Q: What is the target here? These are the starting sequences.

Target: MKFLIDNNLPPVWAVALTELSKNEVPCPEVVALRSKFAANTPDHEWIDALGRERGWCILSQDRFGKGDLERAALRLSGLNVFRLNKAWNSHDYWTKTHCIVRWWPRILQQADMVSASLIEVPWKYGAHGRFNLQPHR

Binder: NKLKKKIAKLKKEDAEKYKVYKKYSRQLRALKREAEAAEASGDKKKARKVREEQEKVQAKMYKVNAKMNKLEAEIDKLEEELKKLEKQ

In silico complex, binder last:
């Protein structure tokens, strides 16, 4: 399984989550968008490219995928999107980093279960670390 | 005491739905791996059949997930009320 970290999230999370996940089965590959695609690549184009490669999940923030081209690309792609909800935006780098690490095992589990899903990650982990799950619209 | 009883009832309902969620989780993990294996081997007919079943079970998981999220939100609200009352 492979994860792309969108430009609206810290690219260093790709390196950190890869290292923290080395002993996972399956072992994920985590890649920053800028390490795979040119800076001027439109979202719908790299979404299409990931869909053709297969096996990708996207980790991004609350506004991701709202344009018409992006929605169409996601529906055709078969990709999972883990989208951090709006509440994440009010927190600093270290607070977000702490919270993404707490969520990460649950994210890996969910990615191993579903396809073609929009998976909203609430800020609050709660008792069980539950997502809001939907198909792509 | 009425508040505690209501919380306990909602937690029981949530636990029952979580069992259903876990059942779908196991089914989906198996279906996803089977679909990916069929795609890798070029067996397009099997891949399509397995992906159709995956879609059906995912739809059921979406529904139970929505119910569980609603229960969790209500439980959280009532537990906050209880904590405020117990501090008084």
């Amino acid at each position: 399984m492979k994860f792309l970290i969108d430009n609206n999230l810290p690219p260093v999370w790709a390196v950190a989550l890869t290292e923290l996940s080395k002993n996972e089965v399956p072992c994920p590959e985590v890649v920053a968008l800028r390490s795979k695609f040119a800076a001027n690549t439109p979202d719908h184009e790299w979404i299409d490219a990931l869909g053709r490669e297969r096996g990708w999940c996207i980790l991004s923030q609350d506004r991701f995928g709202k344009g018409d081209l992006e929605r169409a690309a996601l529906r055709l792609s078969g990709l999972n999107v883990f989208r951090l909800n709006k509440a994440w935006n009010s927190h600093d780098y270290w607070t977000k980093t702490h919270c993404i690490v707490r969520w990460w095992p649950r994210i890996l589990q969910q990615a191993d279960m579903v396809s073609a899903s929009l998976i909203e990650v609430p800020w609050k982990y709660g008792a069980h670390g539950r997502f809001n799950l939907q198909p792509h619209r | 005491n009425k508040l505690k009883k209501k919380i306990a009832k909602l937690k029981k309902e949530d636990a029952e739905k979580y069992k259903v969620y876990k059942k779908y989780s196991r089914q989906l993990r198996a279906l996803k791996r089977e679909a990916e294996a069929a795609e890798a081997s070029g067996d397009k007919k099997k891949a399509r059949k397995v992906r159709e079943e995956q879609e059906k079970v995912q739809a059921k998981m979406y529904k139970v997930n929505a119910k569980m999220n609603k229960l969790e939100a209500e439980i959280d609200k009532l537990e906050e009320e209880l904590k405020k009352l117990e501090k008084q």

A: It is a bacterial VapC45 PIN-like domain-containing protein, paired with a helical minibinder of 88 residues. Every structure and binding outcome here comes from prediction, with nothing measured.

Q: Where does the binder sit?

A: Its two helices lie against target residues Q110 to S117, where a helix gives way to a loop and strand, and R130 to P135, near the target's C-terminus. Numbers above 88 always belong to the target, and lower ones to the binder unless I say otherwise. Each design is compared with the baseline, the best one so far.

Q: What is your best estimate: does R33Y strengthen, weaken or preserve binding?

A: Weakens, by this estimate. R33, on binder helix 1, forms a salt bridge with target D112, whereas tyrosine only grazes it. The missing charge is a likely cause, though binder K32 also loses hold of V114, and R51 of S115.

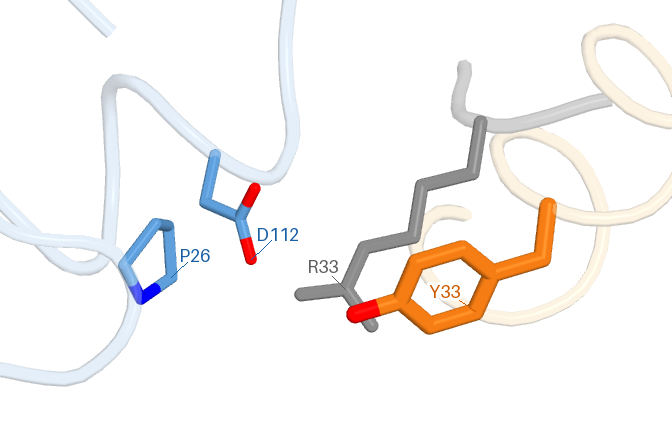
R33Y near target P26 and D112, with the old side chain gray, the new one orange and target residues blue. In every panel, a dashed line is a polar contact in that particular model; the text goes by what most predictions agree on, which may be fewer bonds.

Q: Is it true that K32L would leave binding unaffected?

A: No, predicted binding drops. K32, on helix 1, hydrogen-bonds to the backbone of target A111 and V114 and rests against V114. Leucine's side chain cannot donate hydrogen bonds and finds no lasting contact, which probably explains the loss.

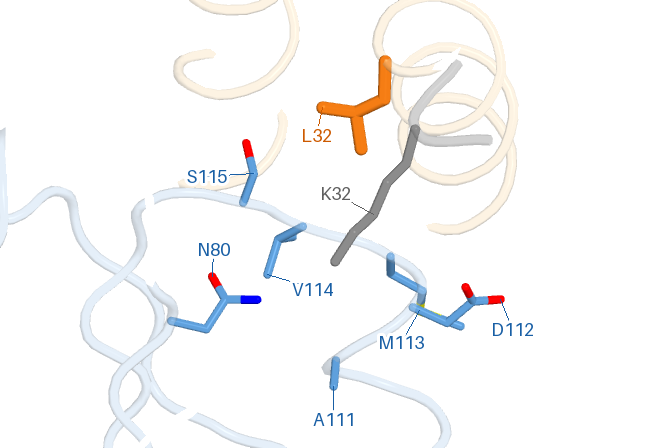
K32L beside target A111 through S115.

Q: I'm deciding whether to order N65I. Does it bind better or worse than the baseline?

A: Far worse, by prediction. N65, on helix 2, hydrogen-bonds to the backbone of target F131 and L133. Isoleucine still touches L133 but cannot make those bonds, and binder M61 slips off L133. This stretch of backbone appears to need a polar partner.

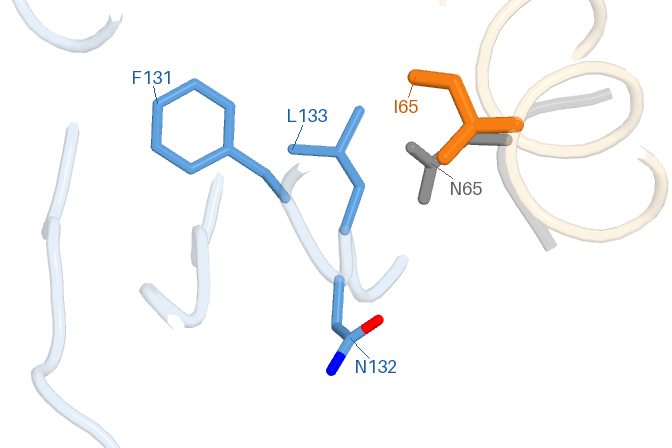
N65I with target F131, N132 and L133.

Q: In terms of binding, is Y18R an improvement or a regression?

A: A predicted improvement, so this design becomes the baseline. Y18, on helix 1, scarcely reaches target R106 and R130. Arginine lies against H128 and R130, and binder E72 gains a salt bridge to R130. These gains seem to outweigh bringing positive charges together.

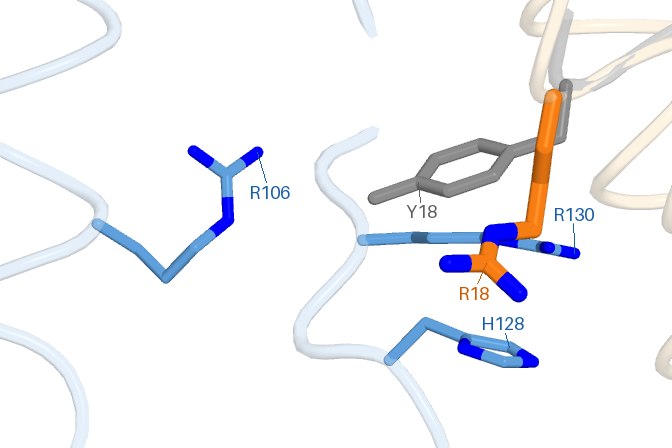
Y18R with target R106, H128 and R130.

Q: My colleague thinks the design with S25G, Q54H and D76H binds more poorly than the baseline. Is that true?

A: No, it is predicted to bind more strongly, and all three mutations carry forward. On helix 2, H54 trades glutamine's hydrogen bond with target S115 for one to the M113 backbone, and settles against V114. G25 gives up most of serine's contact with M113, which binder R29 now meets. Position 76 has no stable contact before or after. Histidine's fit against the loop is a plausible reason, but no design isolates it.

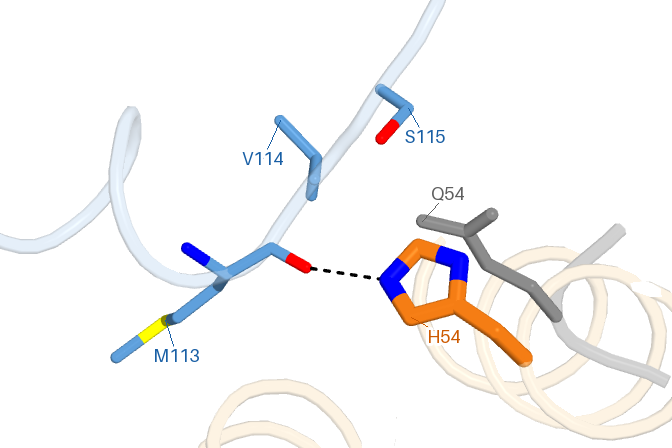
Q54H with target M113, V114 and S115.

Q: Would you estimate that Y21F strengthens, weakens or preserves binding?

A: Preserves it, by this estimate, so the baseline stays. Y21, on helix 1, hydrogen-bonds to target Q110 and leans on L133. Phenylalanine keeps only the L133 contact, suggesting the hydroxyl is dispensable.

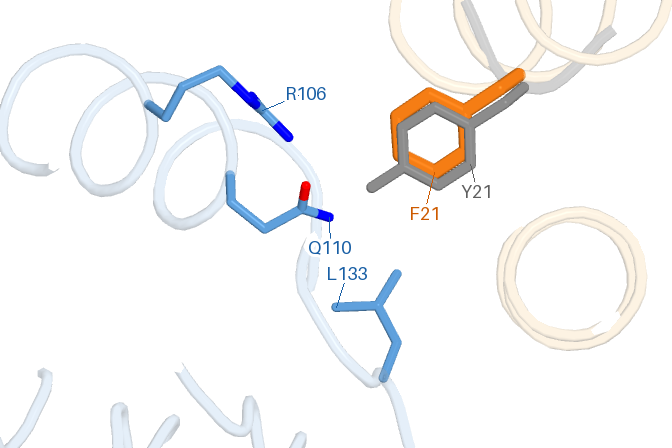
Y21F with target R106, Q110 and L133.

Q: Would D14F, Y21F and A73N together leave binding unaffected?

A: No, modelled binding drops. On helix 1, F14 replaces a salt bridge to target R130 with packing against H128 and R130. F21 still meets L133, N73 stays off the target, and binder N65 loses its L133 backbone bond while gaining bonds to R130. Since Y21F alone is tolerated, the other mutations or the combination are probably responsible.

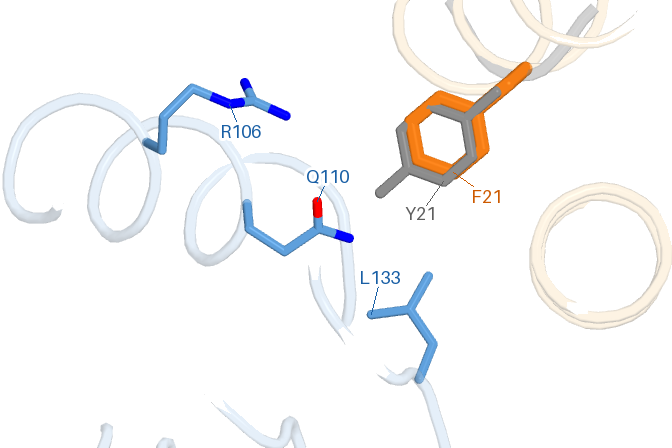
Y21F, one of this design's mutations, near target R106, Q110 and L133.

Q: Before I order Y21L, does it bind better or worse than the baseline?

A: Worse; expected binding drops. Leucine holds neither target Q110 nor L133 and merely brushes R130, while binder D14 loses its salt bridge to R130. Being hydrophobic seems insufficient here without the reach of an aromatic ring.

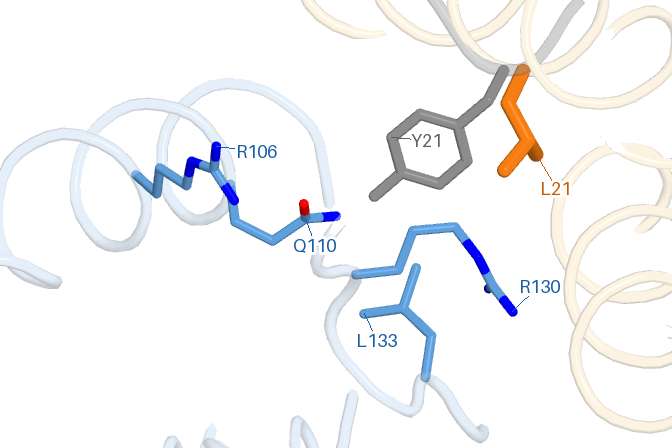
Y21L with target R106, Q110, R130 and L133.

Q: Is L28F an improvement or a regression over the baseline?

A: A large predicted regression. L28, on helix 1, sits against target M113. Phenylalanine spreads across D112 through S115, but binder K32 loses its backbone bonds to A111 and V114, pairing with D112 in place of R33. The bulkier ring may disrupt polar contacts worth more than the added packing.

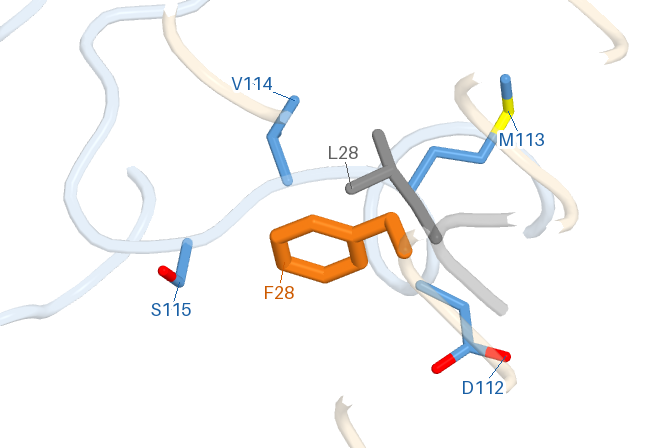
L28F with target D112, M113, V114 and S115.

Q: My colleague expects Y21R to bind more poorly. What is your opinion?

A: The prediction agrees, and the drop is large. Arginine gives up target Q110 and L133 and puts its charge near R130, while binder N65 loses its L133 backbone bond. Repulsion probably compounds the loss of the ring.

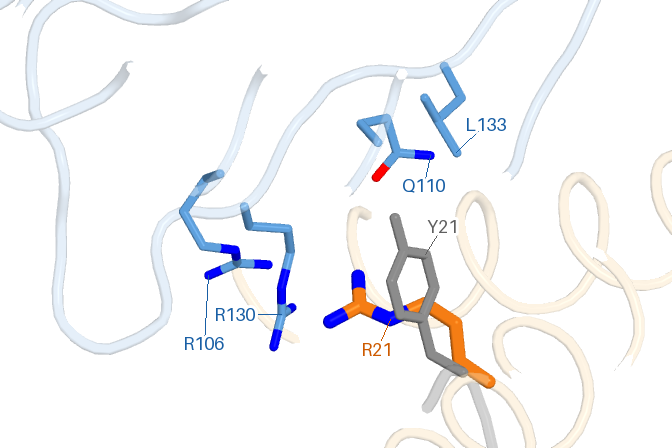
Y21R with target R106, Q110, R130 and L133.

Q: What is your estimate for G25N: stronger, weaker or preserved binding?

A: Preserved, by this estimate, and the baseline keeps glycine. G25, on helix 1, hardly meets target M113. Asparagine rests against it and hydrogen-bonds to Q110. The contacts don't explain why this brings no gain.

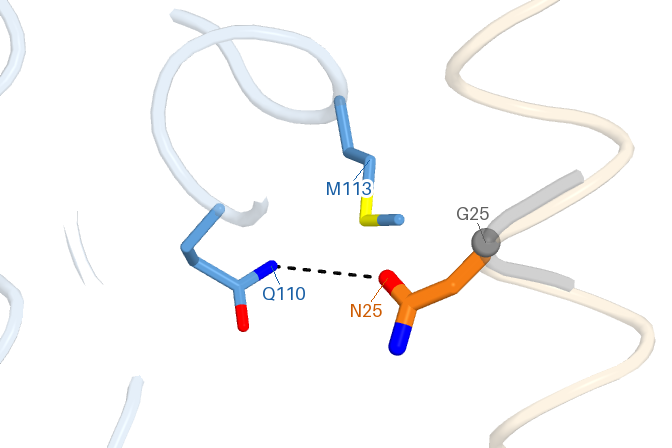
G25N with target Q110 and M113.

Q: Is it true that Y62L leaves binding unaffected?

A: Yes, essentially unaffected in the model, and the baseline stays. Y62, on helix 2, hydrogen-bonds to target S117 and covers L133, Q134 and P135, which leucine only skims. Tyrosine's contacts apparently matter less than their extent suggests.

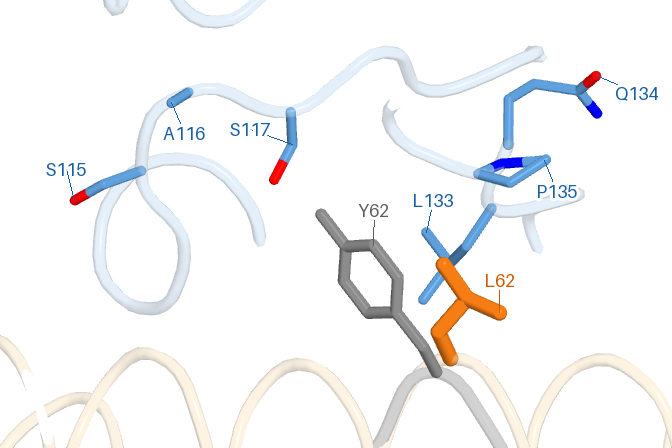
Y62L near target S117, L133, Q134 and P135.

Q: I might order the design with D14F, Y62L and M68E. Does it bind better or worse?

A: Neither; it is predicted to be about the same, so nothing carries forward. F14 swaps the salt bridge with target R130 for packing against H128 and R130, and L62 touches L133 and P135. On helix 2, E68 keeps methionine's packing against R130 and adds a salt bridge, with binder E72 forming one too. These acids may compensate for losing D14.

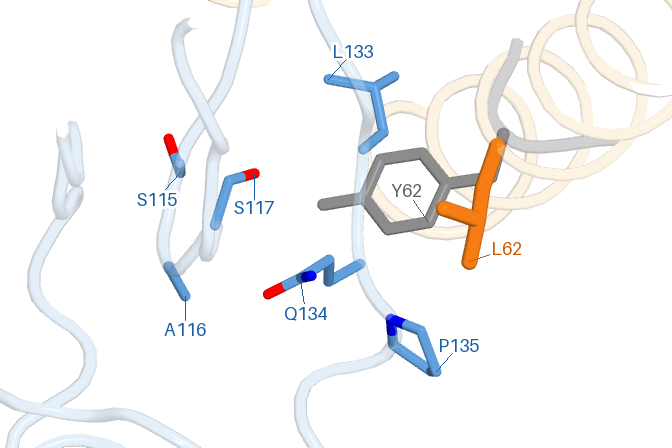
Y62L, one of this design's mutations, near target S117, L133 and P135.

Q: Is combining R18K, K32E and N65Q an improvement or a regression?

A: A large computed regression, with no reliable placement of the binder from which to read new contacts. In the baseline, R18 bonds to target H128, while K32 and N65 bond to target backbone. Glutamate cannot replace lysine as a donor, and glutamine may be too long at 65, but the effects cannot be separated.

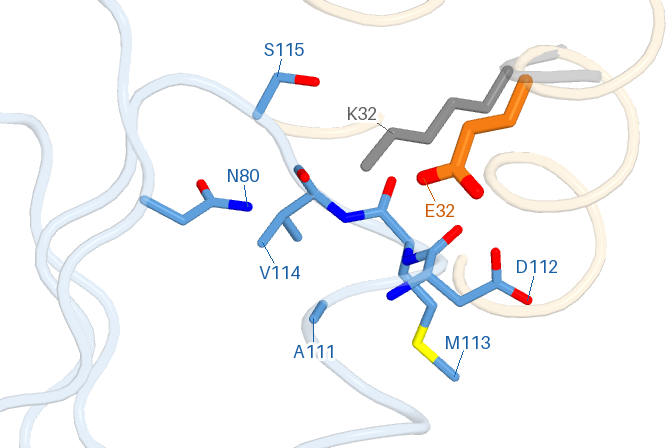
K32E near target A111 through S115, with the variant laid onto the baseline's pose.

Q: Does the design with Q58K, Y62R and N65S bind more poorly, as my colleague thinks?

A: Yes, far more poorly by prediction. The original helix 2 residues engage target V114, S115, S117, F131 and L133 through P135. The binder now adopts a different pose, with the replacements against target L69 and S65 also against target D68. Together, the originals probably help specify where it docks.

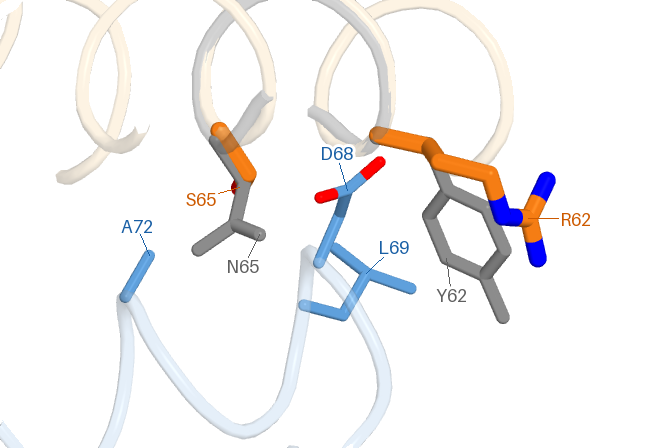
N65S and Y62R near target D68, L69 and A72, with the old binder laid onto the new pose.

Q: Do you estimate that N1S, R29V and H76D together strengthen, weaken or preserve binding?

A: Preserve it, by this estimate, leaving the baseline unchanged. Positions 1 and 76 make no lasting contact either way. On helix 1, valine lies against target D112 and M113 as R29 does, so packing seems to be enough there.

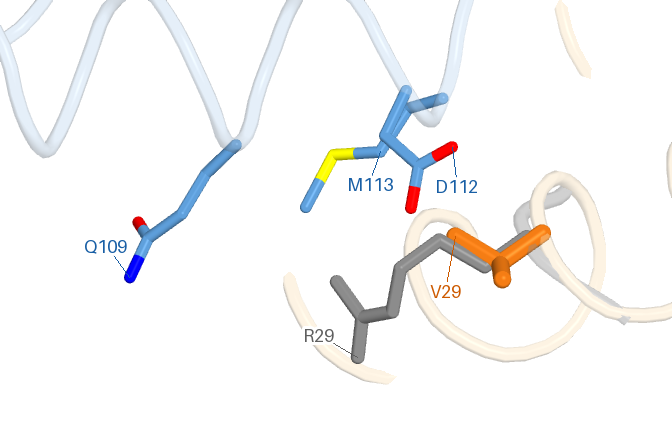
R29V with target Q109, D112 and M113.

Q: Is binding unaffected by R18H, K32Y and M68I together?

A: No, predicted binding falls sharply. H18 leaves target H128 and rests on R130, Y32 loses lysine's backbone bonds to A111 and V114, and I68 keeps only packing against R130. The binder's D14 salt bridge and N65 bond to L133 also go. The loss at 32 echoes K32L, though no single mutation can take the blame.

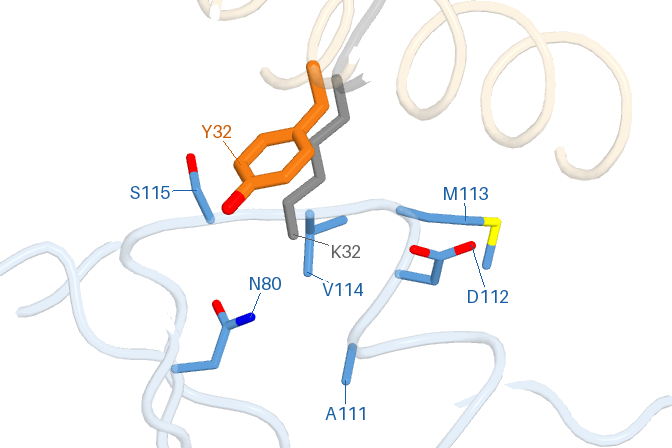
K32Y beside target A111 through S115.

Q: If I order G25R, should I expect better or worse binding?

A: Worse; computed binding drops. Where glycine has little contact, arginine hydrogen-bonds to target Q109 and presses against Q109 and M113. However, binder N65 loses its L133 backbone bond. Since asparagine is tolerated at 25, the longer arginine may be nudging the binder out of position.

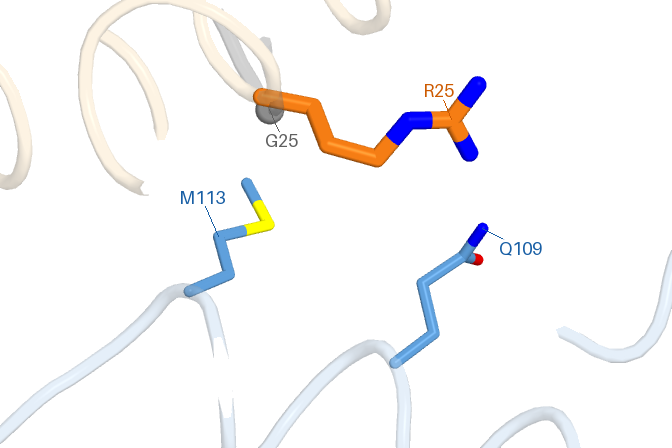
G25R with target Q109 and M113.

Q: Is the design with L28N, K32Y and N69D an improvement or a regression?

A: A large regression in the prediction. N28 exchanges packing against target M113 for a bond to its backbone, and D69, on helix 2, turns a glancing contact into a salt bridge with R130. But Y32 loses the bonds to A111 and V114, binder M61 loses its packing on L133, and N65 its bond there. The new polar contacts apparently cannot make up for these losses.

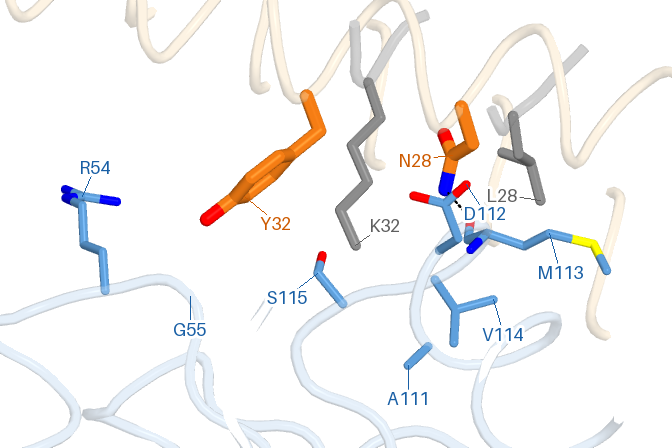
K32Y and L28N near target R54, G55 and A111 through S115.

Q: Which design comes out best overall?

A: The one carrying Y18R, S25G, Q54H and D76H. It is predicted to bind better than the start, and its interface is modelled with confidence.

Its sequence is: NKLKKKIAKLKKEDAEKRKVYKKYGRQLRALKREAEAAEASGDKKKARKVREEHEKVQAKMYKVNAKMNKLEAEIHKLEEELKKLEKQ

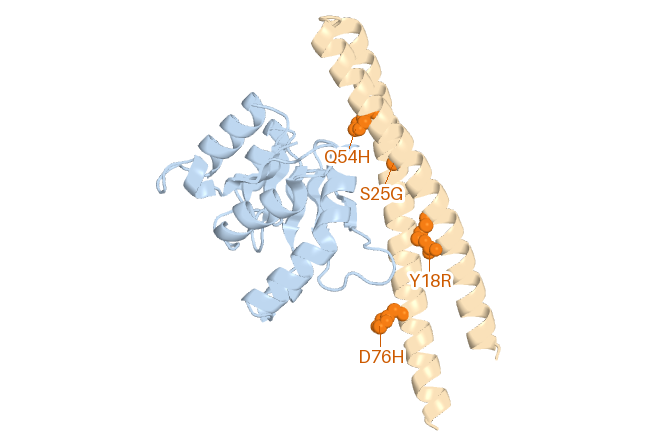
The whole final complex, with the target pale blue, the binder pale orange and side chains that differ from the start as orange spheres.

Q: So what does this target want from a binder?

A: The predictions favor hydrogen bonds to its backbone: lysine at binder position 32 for target A111 and V114, and asparagine at 65 for F131 and L133. They also favor leucine at 28 against M113, an aromatic ring at 21 against L133, and arginine at 18 beside H128.

The best design also places H54 and Q58 along target M113 to S117, and an acid, D14, near R130, although those positions change only in combinations. Positions 29 and 62 appear to accept smaller hydrophobic residues, and 25 takes glycine or asparagine.

The predictions argue against hydrophobic replacements at 32 and 65, trading the R33 salt bridge to D112 for tyrosine, bulky residues at 25 or 28, and positive charge at 21. Added contacts do not seem to pay when they cost the backbone bonds of K32 or N65.